Interviewer: A tryptophan sits on a strand of this minor capsid protein, in a site built from strands, loops and part of a helix. We start with a 79-residue minibinder against it.

The target sequence is: MVVKQTRQTQTDIVKALIRFLQQSVDFYAGADIGDFRKSGNRIAFDLRATDKRKRYFNGNVRQWFSLKVYAKSTDWNVAVNFLDSVSAAIDDASRGNVVSEDHRFSFISATPTGAVAYAGTMTDDGQNYVIWNVPFELQVQIIK

The starting binder is: MTLEELREKFMNSGGDPFKEFRKMMKEKAKKGDKKVVEKVLKYTKKILKVYDEPKDEEQERQKKAYEKFKKDLEELLKQ

Predicted complex (target, then binder):
């Protein structure tokens, strides 16, 4: 059942995380949610709910998400340096600094589940882009 | 190309998910830019340390792919 975590709620979680990351990480390109939305150098945050959840008496739901952050660049150093910076900054993500503007969720934690790794190559407008990613597990409290 | 298509292309590359990136590294080595290849090799070794104890079949598959890629990069540096 996905009524309690709509696509809009997942988008809002990613937007809040991006705002937090932008405080300390230099985004070398525009950041897209779900997929790359433009050609050229891009960053993408792909958030997917997992089957792991815990329901509380008050109707709140603790939901675990899989997050992959993708960096698309003609320069692989730019991509990996960005993802290393995200990995370092995301350790500090918490309830107090990843803020839900409409109080629909409370962010709990983000934990790496793998290394910064090569994810493929994409040709776009006659140029070759390398794509790297890094995976995380997010824990978020969805508020009824 | 979507991220889903990228992910499928990477997983379905006939057991060689690094085919395109290897080509890029060969071109850099031919131009004498072996420092780029050395940097990629160093990062590949870092990734392999993360997969030292694979937790599932996907991580085991990734480990094998990175081990092969590491070997290819080392060969390029010998030339």
């Amino acid at each position: 059942m996905v009524v309690k975590q709509t696509r809009q709620t997942q988008t809002d979680i990613v937007k809040a995380l991006i705002r937090f990351l932008q405080q300390s990480v230099d985004f070398y390109a525009g950041a897209d949610i779900g997929d790359f939305r433009k050609s050229g150098n891009r960053i993408a945050f792909d958030l997917r709910a997992t089957d792991k959840r815990k329901r509380y008496f008050n109707g709140n739901v603790r939901q675990w998400f899989s997050l992959k952050v993708y960096a698309k660049s003609t320069d692989w150093n730019v991509a990996v340096n960005f993802l290393d910076s995200v990995s370092a900054a995301i350790d500090d993500a918490s309830r107090g600094n990843v803020v839900s503007e409409d109080h629909r969720f409370s962010f709990i934690s983000a934990t790496p589940t793998g290394a910064v790794a090569y994810a493929g190559t994409m040709t776009d407008d006659g140029q070759n882009y390398v794509i790297w990613n890094v995976p995380f597990e997010l824990q978020v409290q969805i508020i009824k | 190309m979507t991220l889903e298509e990228l992910r499928e292309k990477f997983m379905n590359s006939g057991g060689d998910p690094f085919k395109e990136f290897r080509k890029m590294m060969k071109e850099k080595a031919k131009k004498g830019d072996k420092k780029v290849v050395e940097k990629v090799l160093k990062y590949t070794k870092k990734i392999l340390k993360v997969y030292d104890e694979p937790k599932d079949e996907e991580q085991e598959r990734q480990k094998k792919a990175y081990e092969k890629f590491k070997k290819d990069l080392e060969e390029l540096l010998k030339q």

What kind of evidence do we have?

Designer: Every structure and outcome here is computed, and none comes from a binding measurement. Each mutant changes only the binder and is compared with the best design so far.

Interviewer: How does the starting design sit?

Designer: Its helix 1 runs from the target's D35 and Y70 toward G120 and Y118. Helix 2 covers Y118, V130 and that tryptophan, W132. Helix 3 crosses W76, V80 and W132, and helix 4 hydrogen-bonds to the backbone of Y118.

Interviewer: What does L6→F + K9→Q + F18→M do?

Designer: It gives a predicted loss. Originally, L6 in helix 1 rests on the target's G120 and I131, K9 grazes T121, and F18 in helix 2 lies against Y118. The mutant has no reliable placement, and no single substitution can be blamed.

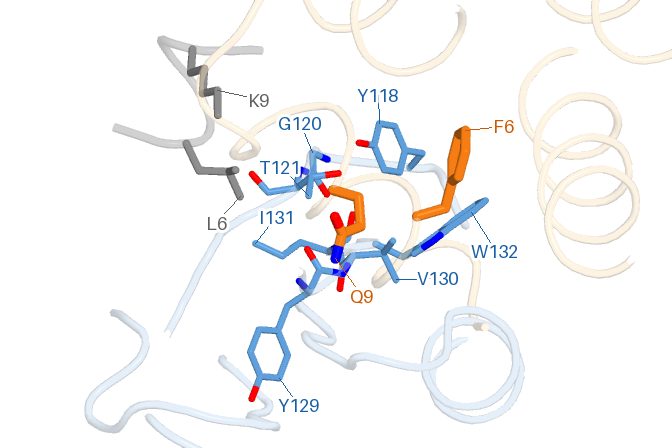
K9→Q and L6→F overlaid on the earlier design's pose near the target's G120, T121 and I131, with old side chains gray, new ones orange and target residues blue. The close-ups each come from a single predicted structure, whose polar contacts are dashed; a bond that most other predictions lack is treated as absent in the text.

Interviewer: And R7→W, in helix 1?

Designer: Computed binding goes down. R7 forms a salt bridge with the target's D46 and a hydrogen bond to Y70, though it also sits near the positive R48 and K68. Tryptophan cannot keep the salt bridge, which may matter more than relieving that repulsion, but the mutant's pose is uncertain.

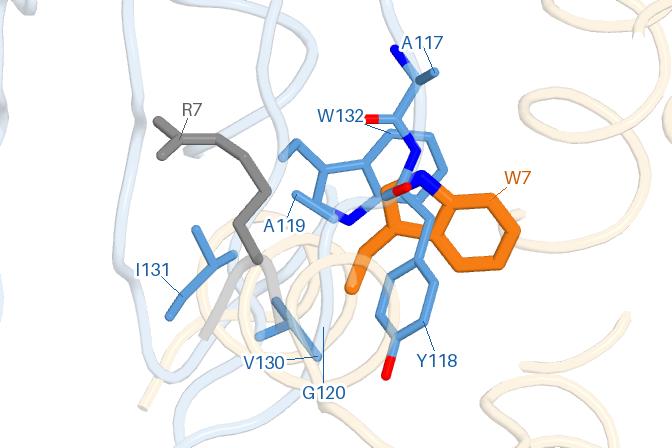
R7→W overlaid on the earlier design's pose, with the target's Y118, A119 and I131.

Interviewer: What about K55→L?

Designer: That mutant is expected to be a weaker binder, with no dependable pose. K55 lies in a loop and has no lasting contact with the target, so the contacts don't explain it.

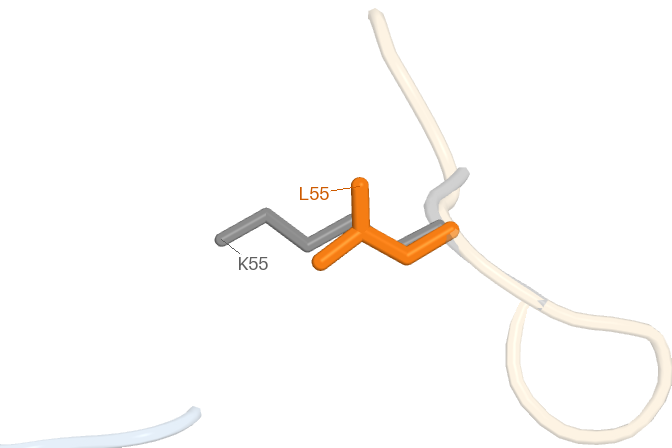
K55→L overlaid on the earlier design's pose, with no target residue close enough to draw.

Interviewer: How does L3→F + F21→L + Y43→Q fare?

Designer: It is predicted to diminish binding. Three helices change at once: L3 lies on the target's D35, F36 and Y70, F21 on Y118, V130 and W132, and Y43 on V80, V116 and W132, with a hydrogen bond to D84. The mutant cannot be placed with confidence, and the three effects can't be separated.

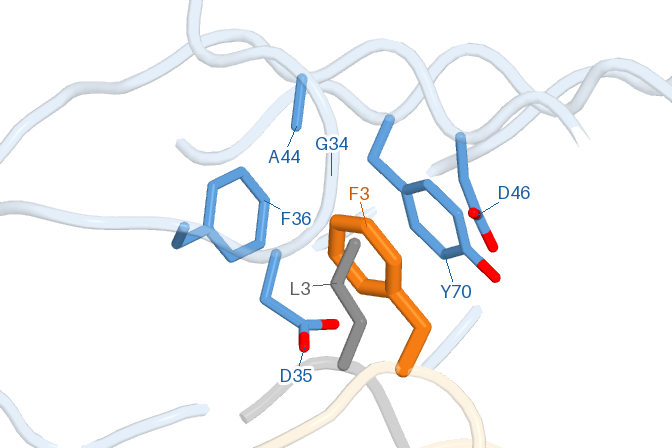
L3→F beside the target's D35, F36 and Y70.

Interviewer: And K46→Q, in helix 3?

Designer: Computed binding is essentially unchanged. The lysine only brushes the target's D84, and glutamine makes no steady contact, so this charge seems to contribute little. We keep the starting design.

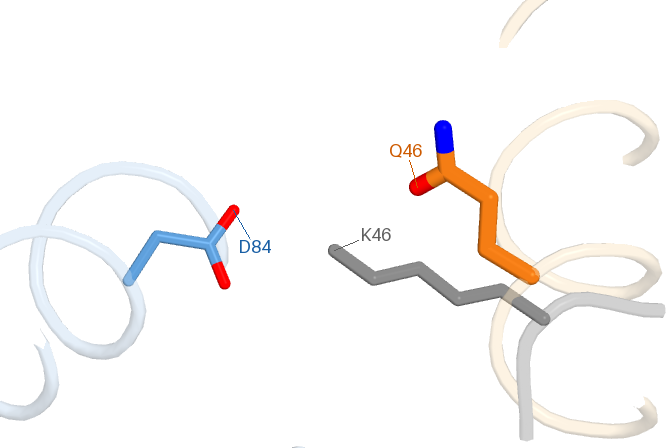
K46→Q near the target's D84.

Interviewer: What happens next door, with I47→V?

Designer: We get a predicted gain. Isoleucine leans on the target's W132, while valine, one carbon smaller, meets A117. The binder's K39 also picks up hydrogen bonds to N77 and N81, and its V50 shifts from A115 to G114. The smaller side chain may let helix 3 settle differently. This becomes the best design so far.

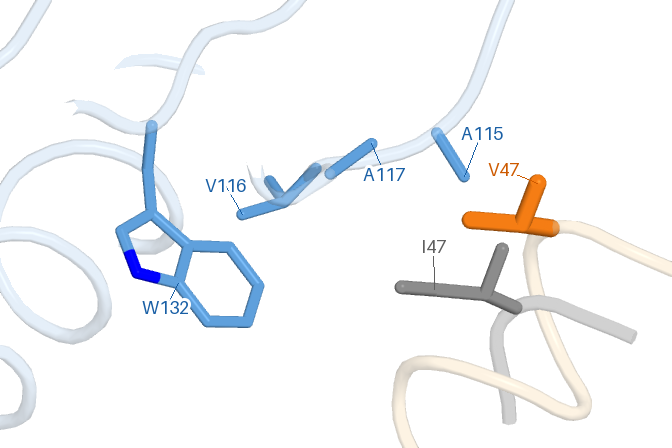
I47→V with the target's A115, V116, A117 and W132.

Interviewer: What does L6→E do to that design?

Designer: Computed binding drops sharply, and no trustworthy pose remains. Leucine covers the target's G120 and I131. Glutamate would put a charge on that nonpolar patch, probably paying to shed water without finding a partner.

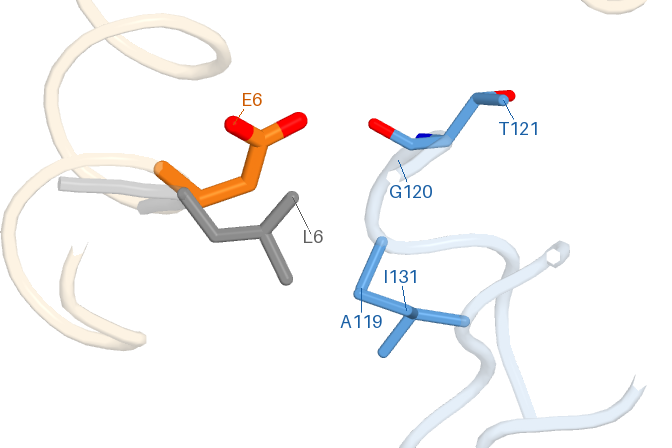
L6→E beside the target's A119, G120 and I131.

Interviewer: And K26→R, in helix 2?

Designer: It makes no real difference to predicted binding. The positive charge is conserved and neither side chain holds on to the target. K26 stays.

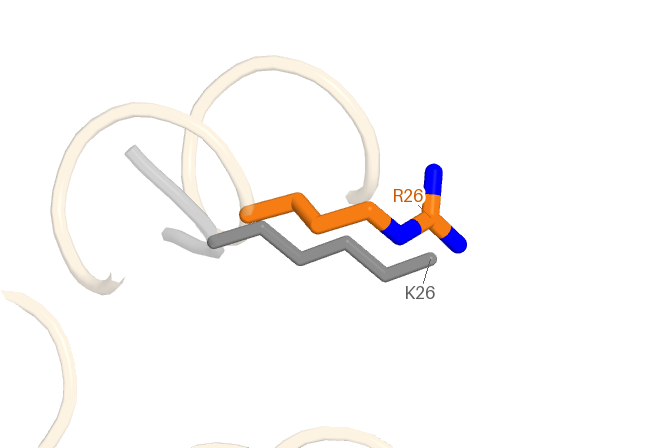
K26→R, with no target residue near enough to be shown.

Interviewer: How about F10→V, in helix 1?

Designer: That is a predicted loss. The phenylalanine ring lies against the target's Y118 and A119, whereas valine scarcely reaches A119. The binder's L3 and L6 gain contact with M122, but apparently that doesn't replace the ring.

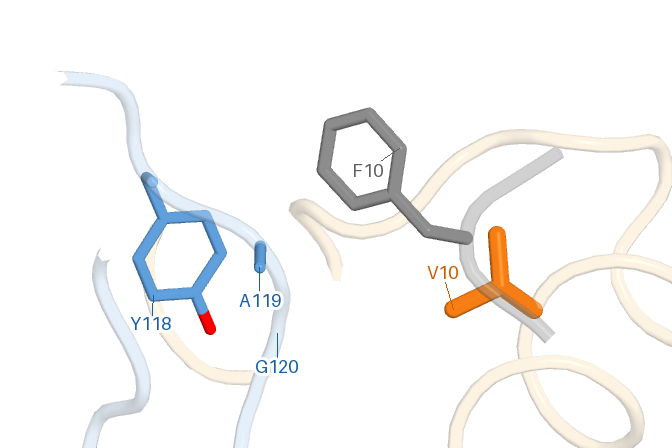
F10→V with the target's Y118, A119 and G120.

Interviewer: What about F21→L alone?

Designer: It is predicted to boost binding greatly. Phenylalanine in helix 2 touches the target's Y118, V130 and W132, while leucine keeps only Y118, so the contacts alone don't explain the gain. Perhaps the rigid ring crowds this spot and leucine fits more easily. The substitution also belonged to an unfavorable triple mutant, which shows how little a group says about each member. The best design so far now carries I47→V + F21→L.

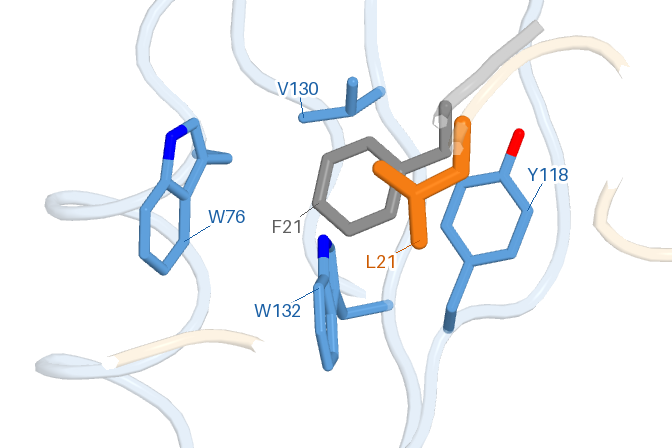
F21→L among the target's Y118, V130 and W132.

Interviewer: And V40→M, in helix 3?

Designer: The result is a large predicted loss. Valine touches the target's W76, and methionine reaches W132 too. The binder gains a salt bridge from K46 to the target's D84 and contacts with A115, but V36 leaves W76, K39 loses its hydrogen bond to N81, and V47 leaves A117. The longer side chain may push the helix out of a better position.

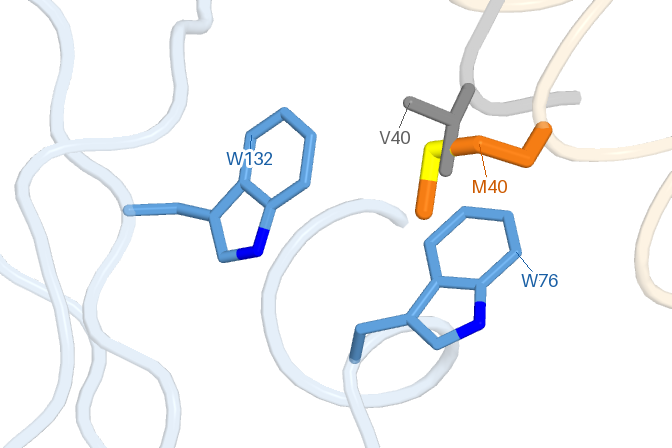
V40→M with the target's W76 and W132.

Interviewer: What does Y43→Q do by itself?

Designer: Computed binding falls a long way. Tyrosine spreads over the target's V80, D84, V116 and W132 and hydrogen-bonds to D84. Glutamine keeps V80 and W132 and bonds to the backbone of V116. In this design, that seems a poor trade for the ring and its bond.

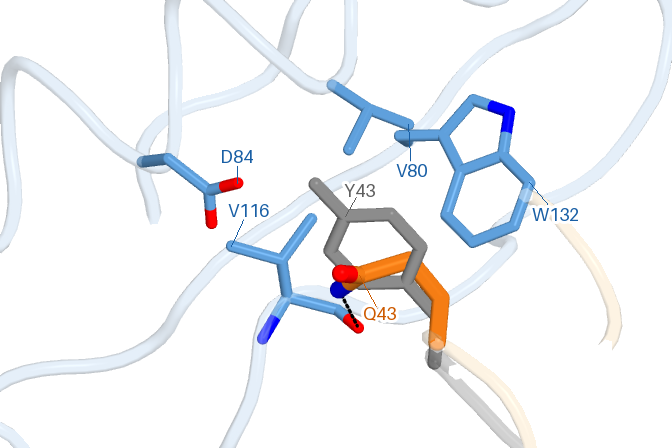
Y43→Q among the target's V80, D84, V116 and W132.

Interviewer: And L3→S + R7→Y + E20→Q?

Designer: This mutant is expected to be a much weaker binder, and its placement is unresolved. It gives up L3's nonpolar bulk against the target's F36 and Y70 and R7's salt bridge to D46, and it alters E20 beside T121. Any of these could contribute.

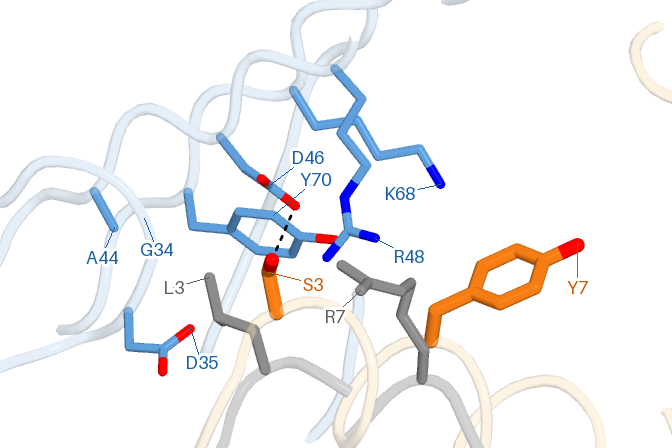
L3→S and R7→Y near the target's D35, D46, R48 and Y70.

Interviewer: How does L3→H compare with the best design so far?

Designer: Predicted binding goes down. Histidine keeps leucine's contacts with the target's D35, F36 and Y70, including the backbone hydrogen bond to D35. It even adds contact with D46 and a bond to the backbone of G34. However, the binder's L6 slips off G120 and meets Y70. A polar ring may suit this partly aromatic spot less well than leucine.

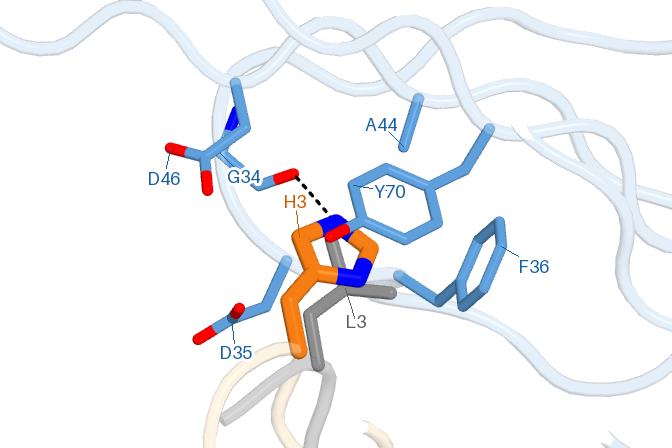
L3→H with the target's G34, D35, F36, D46 and Y70.

Interviewer: What about V36→W, in helix 3?

Designer: It is predicted to diminish binding. Both side chains rest on the target's W76, so the extra bulk finds no new partner. Beyond that, the contacts offer no explanation.

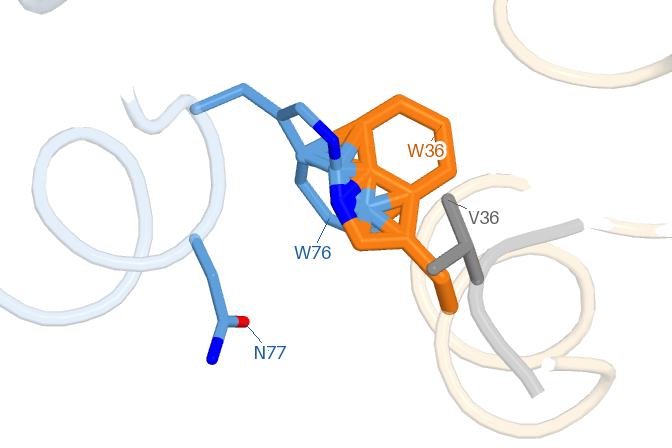
V36→W beside the target's W76 and N77.

Interviewer: And F18→Y + E20→N + Y43→N?

Designer: Computed binding goes down steeply, with no convincing pose. F18 lies on the target's Y118, E20 on T121, and Y43 on the patch around W132. Losing the ring at 43 is a plausible contributor, given Y43→Q alone, but this mutant doesn't isolate it.

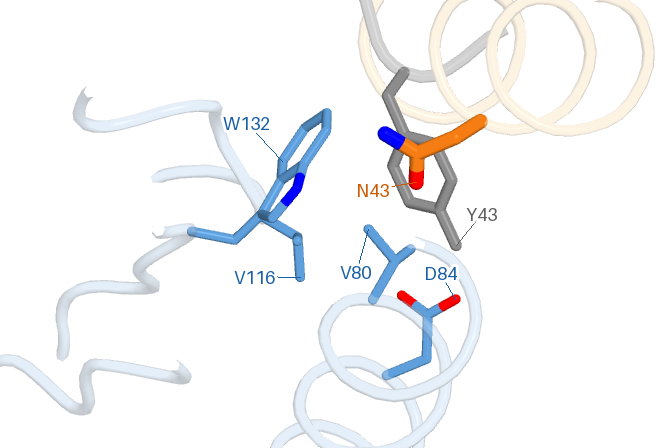
Y43→N with the target's V80, D84, V116 and W132.

Interviewer: What does F18→M + Y43→Q + Q62→Y do?

Designer: It brings a large predicted gain and becomes the best design so far. M18 keeps the contact with the target's Y118. Q43 gives up V80 and D84, but touches W132 and bonds to the backbone of V116. In helix 4, Q62 had no steady partner, while Y62 lies on A117 and hydrogen-bonds to N133. Elsewhere, the binder's L6 gains M122, and V47 and V50 gain A115, while F10 loses Y118 and K39 loses its bonds to N77 and N81.

Since Y43→Q alone is a large predicted loss, its companions evidently change the balance. The new contacts of Y62 are a tempting explanation, but neither Q62→Y nor F18→M appears alone, so the credit belongs to the combination.

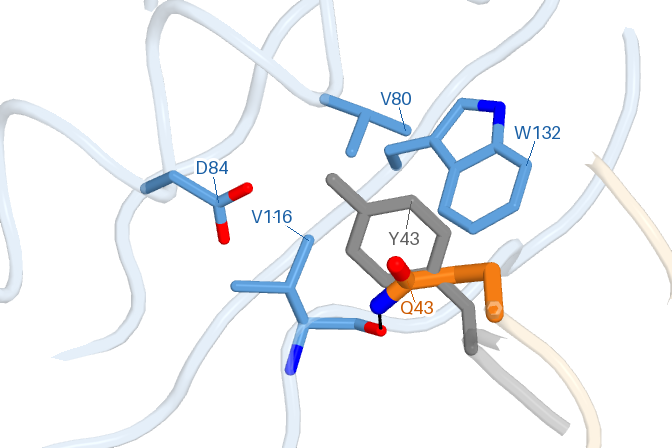
Y43→Q amid the target's V80, D84, V116 and W132.

Interviewer: Which design is best overall?

Designer: That one, carrying F18→M + F21→L + Y43→Q + I47→V + Q62→Y. Its interface is modelled with confidence, and it is expected to bind much more strongly than the start.

Its sequence is: MTLEELREKFMNSGGDPMKELRKMMKEKAKKGDKKVVEKVLKQTKKVLKVYDEPKDEEQERYKKAYEKFKKDLEELLKQ

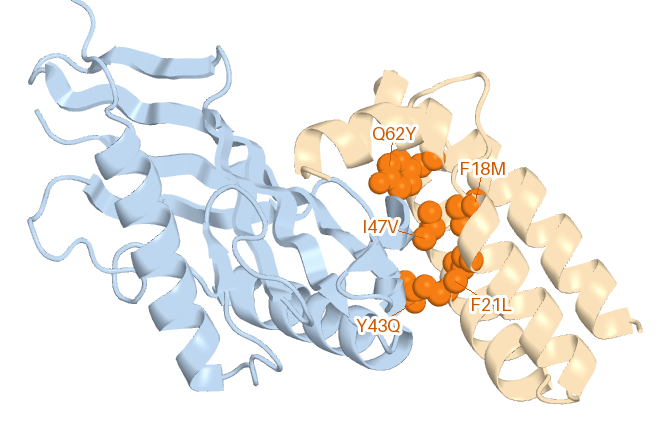
The whole final complex, with the target pale blue, the binder pale orange and side chains that differ from the start as orange spheres.

Interviewer: So what does this target want from a binder?

Designer: The predictions favor well-fitted nonpolar cover along the target's stretch from G114 to M122 and around I131 and W132. In helix 1, that means leucine at 3 against F36 and Y70, leucine at 6 over G120 and I131, and phenylalanine at 10 over A119. Arginine is preferred to tryptophan at 7, although its salt bridge to D46 is absent from the final model.

They favor modest side chains elsewhere: leucine at 21 against Y118, valines at 36 and 40 against W76, and valine at 47 against A115 and A117. Position 43, over W132, depends on context. Tyrosine is preferred in the single comparison, while glutamine does well alongside methionine at 18 and a tyrosine at 62 that reaches A117 and N133.

They disfavor a negative charge at 6, histidine at 3, a small side chain at 10, and extra bulk at 21, 36, 40 or 47, even when that bulk touches more of the target.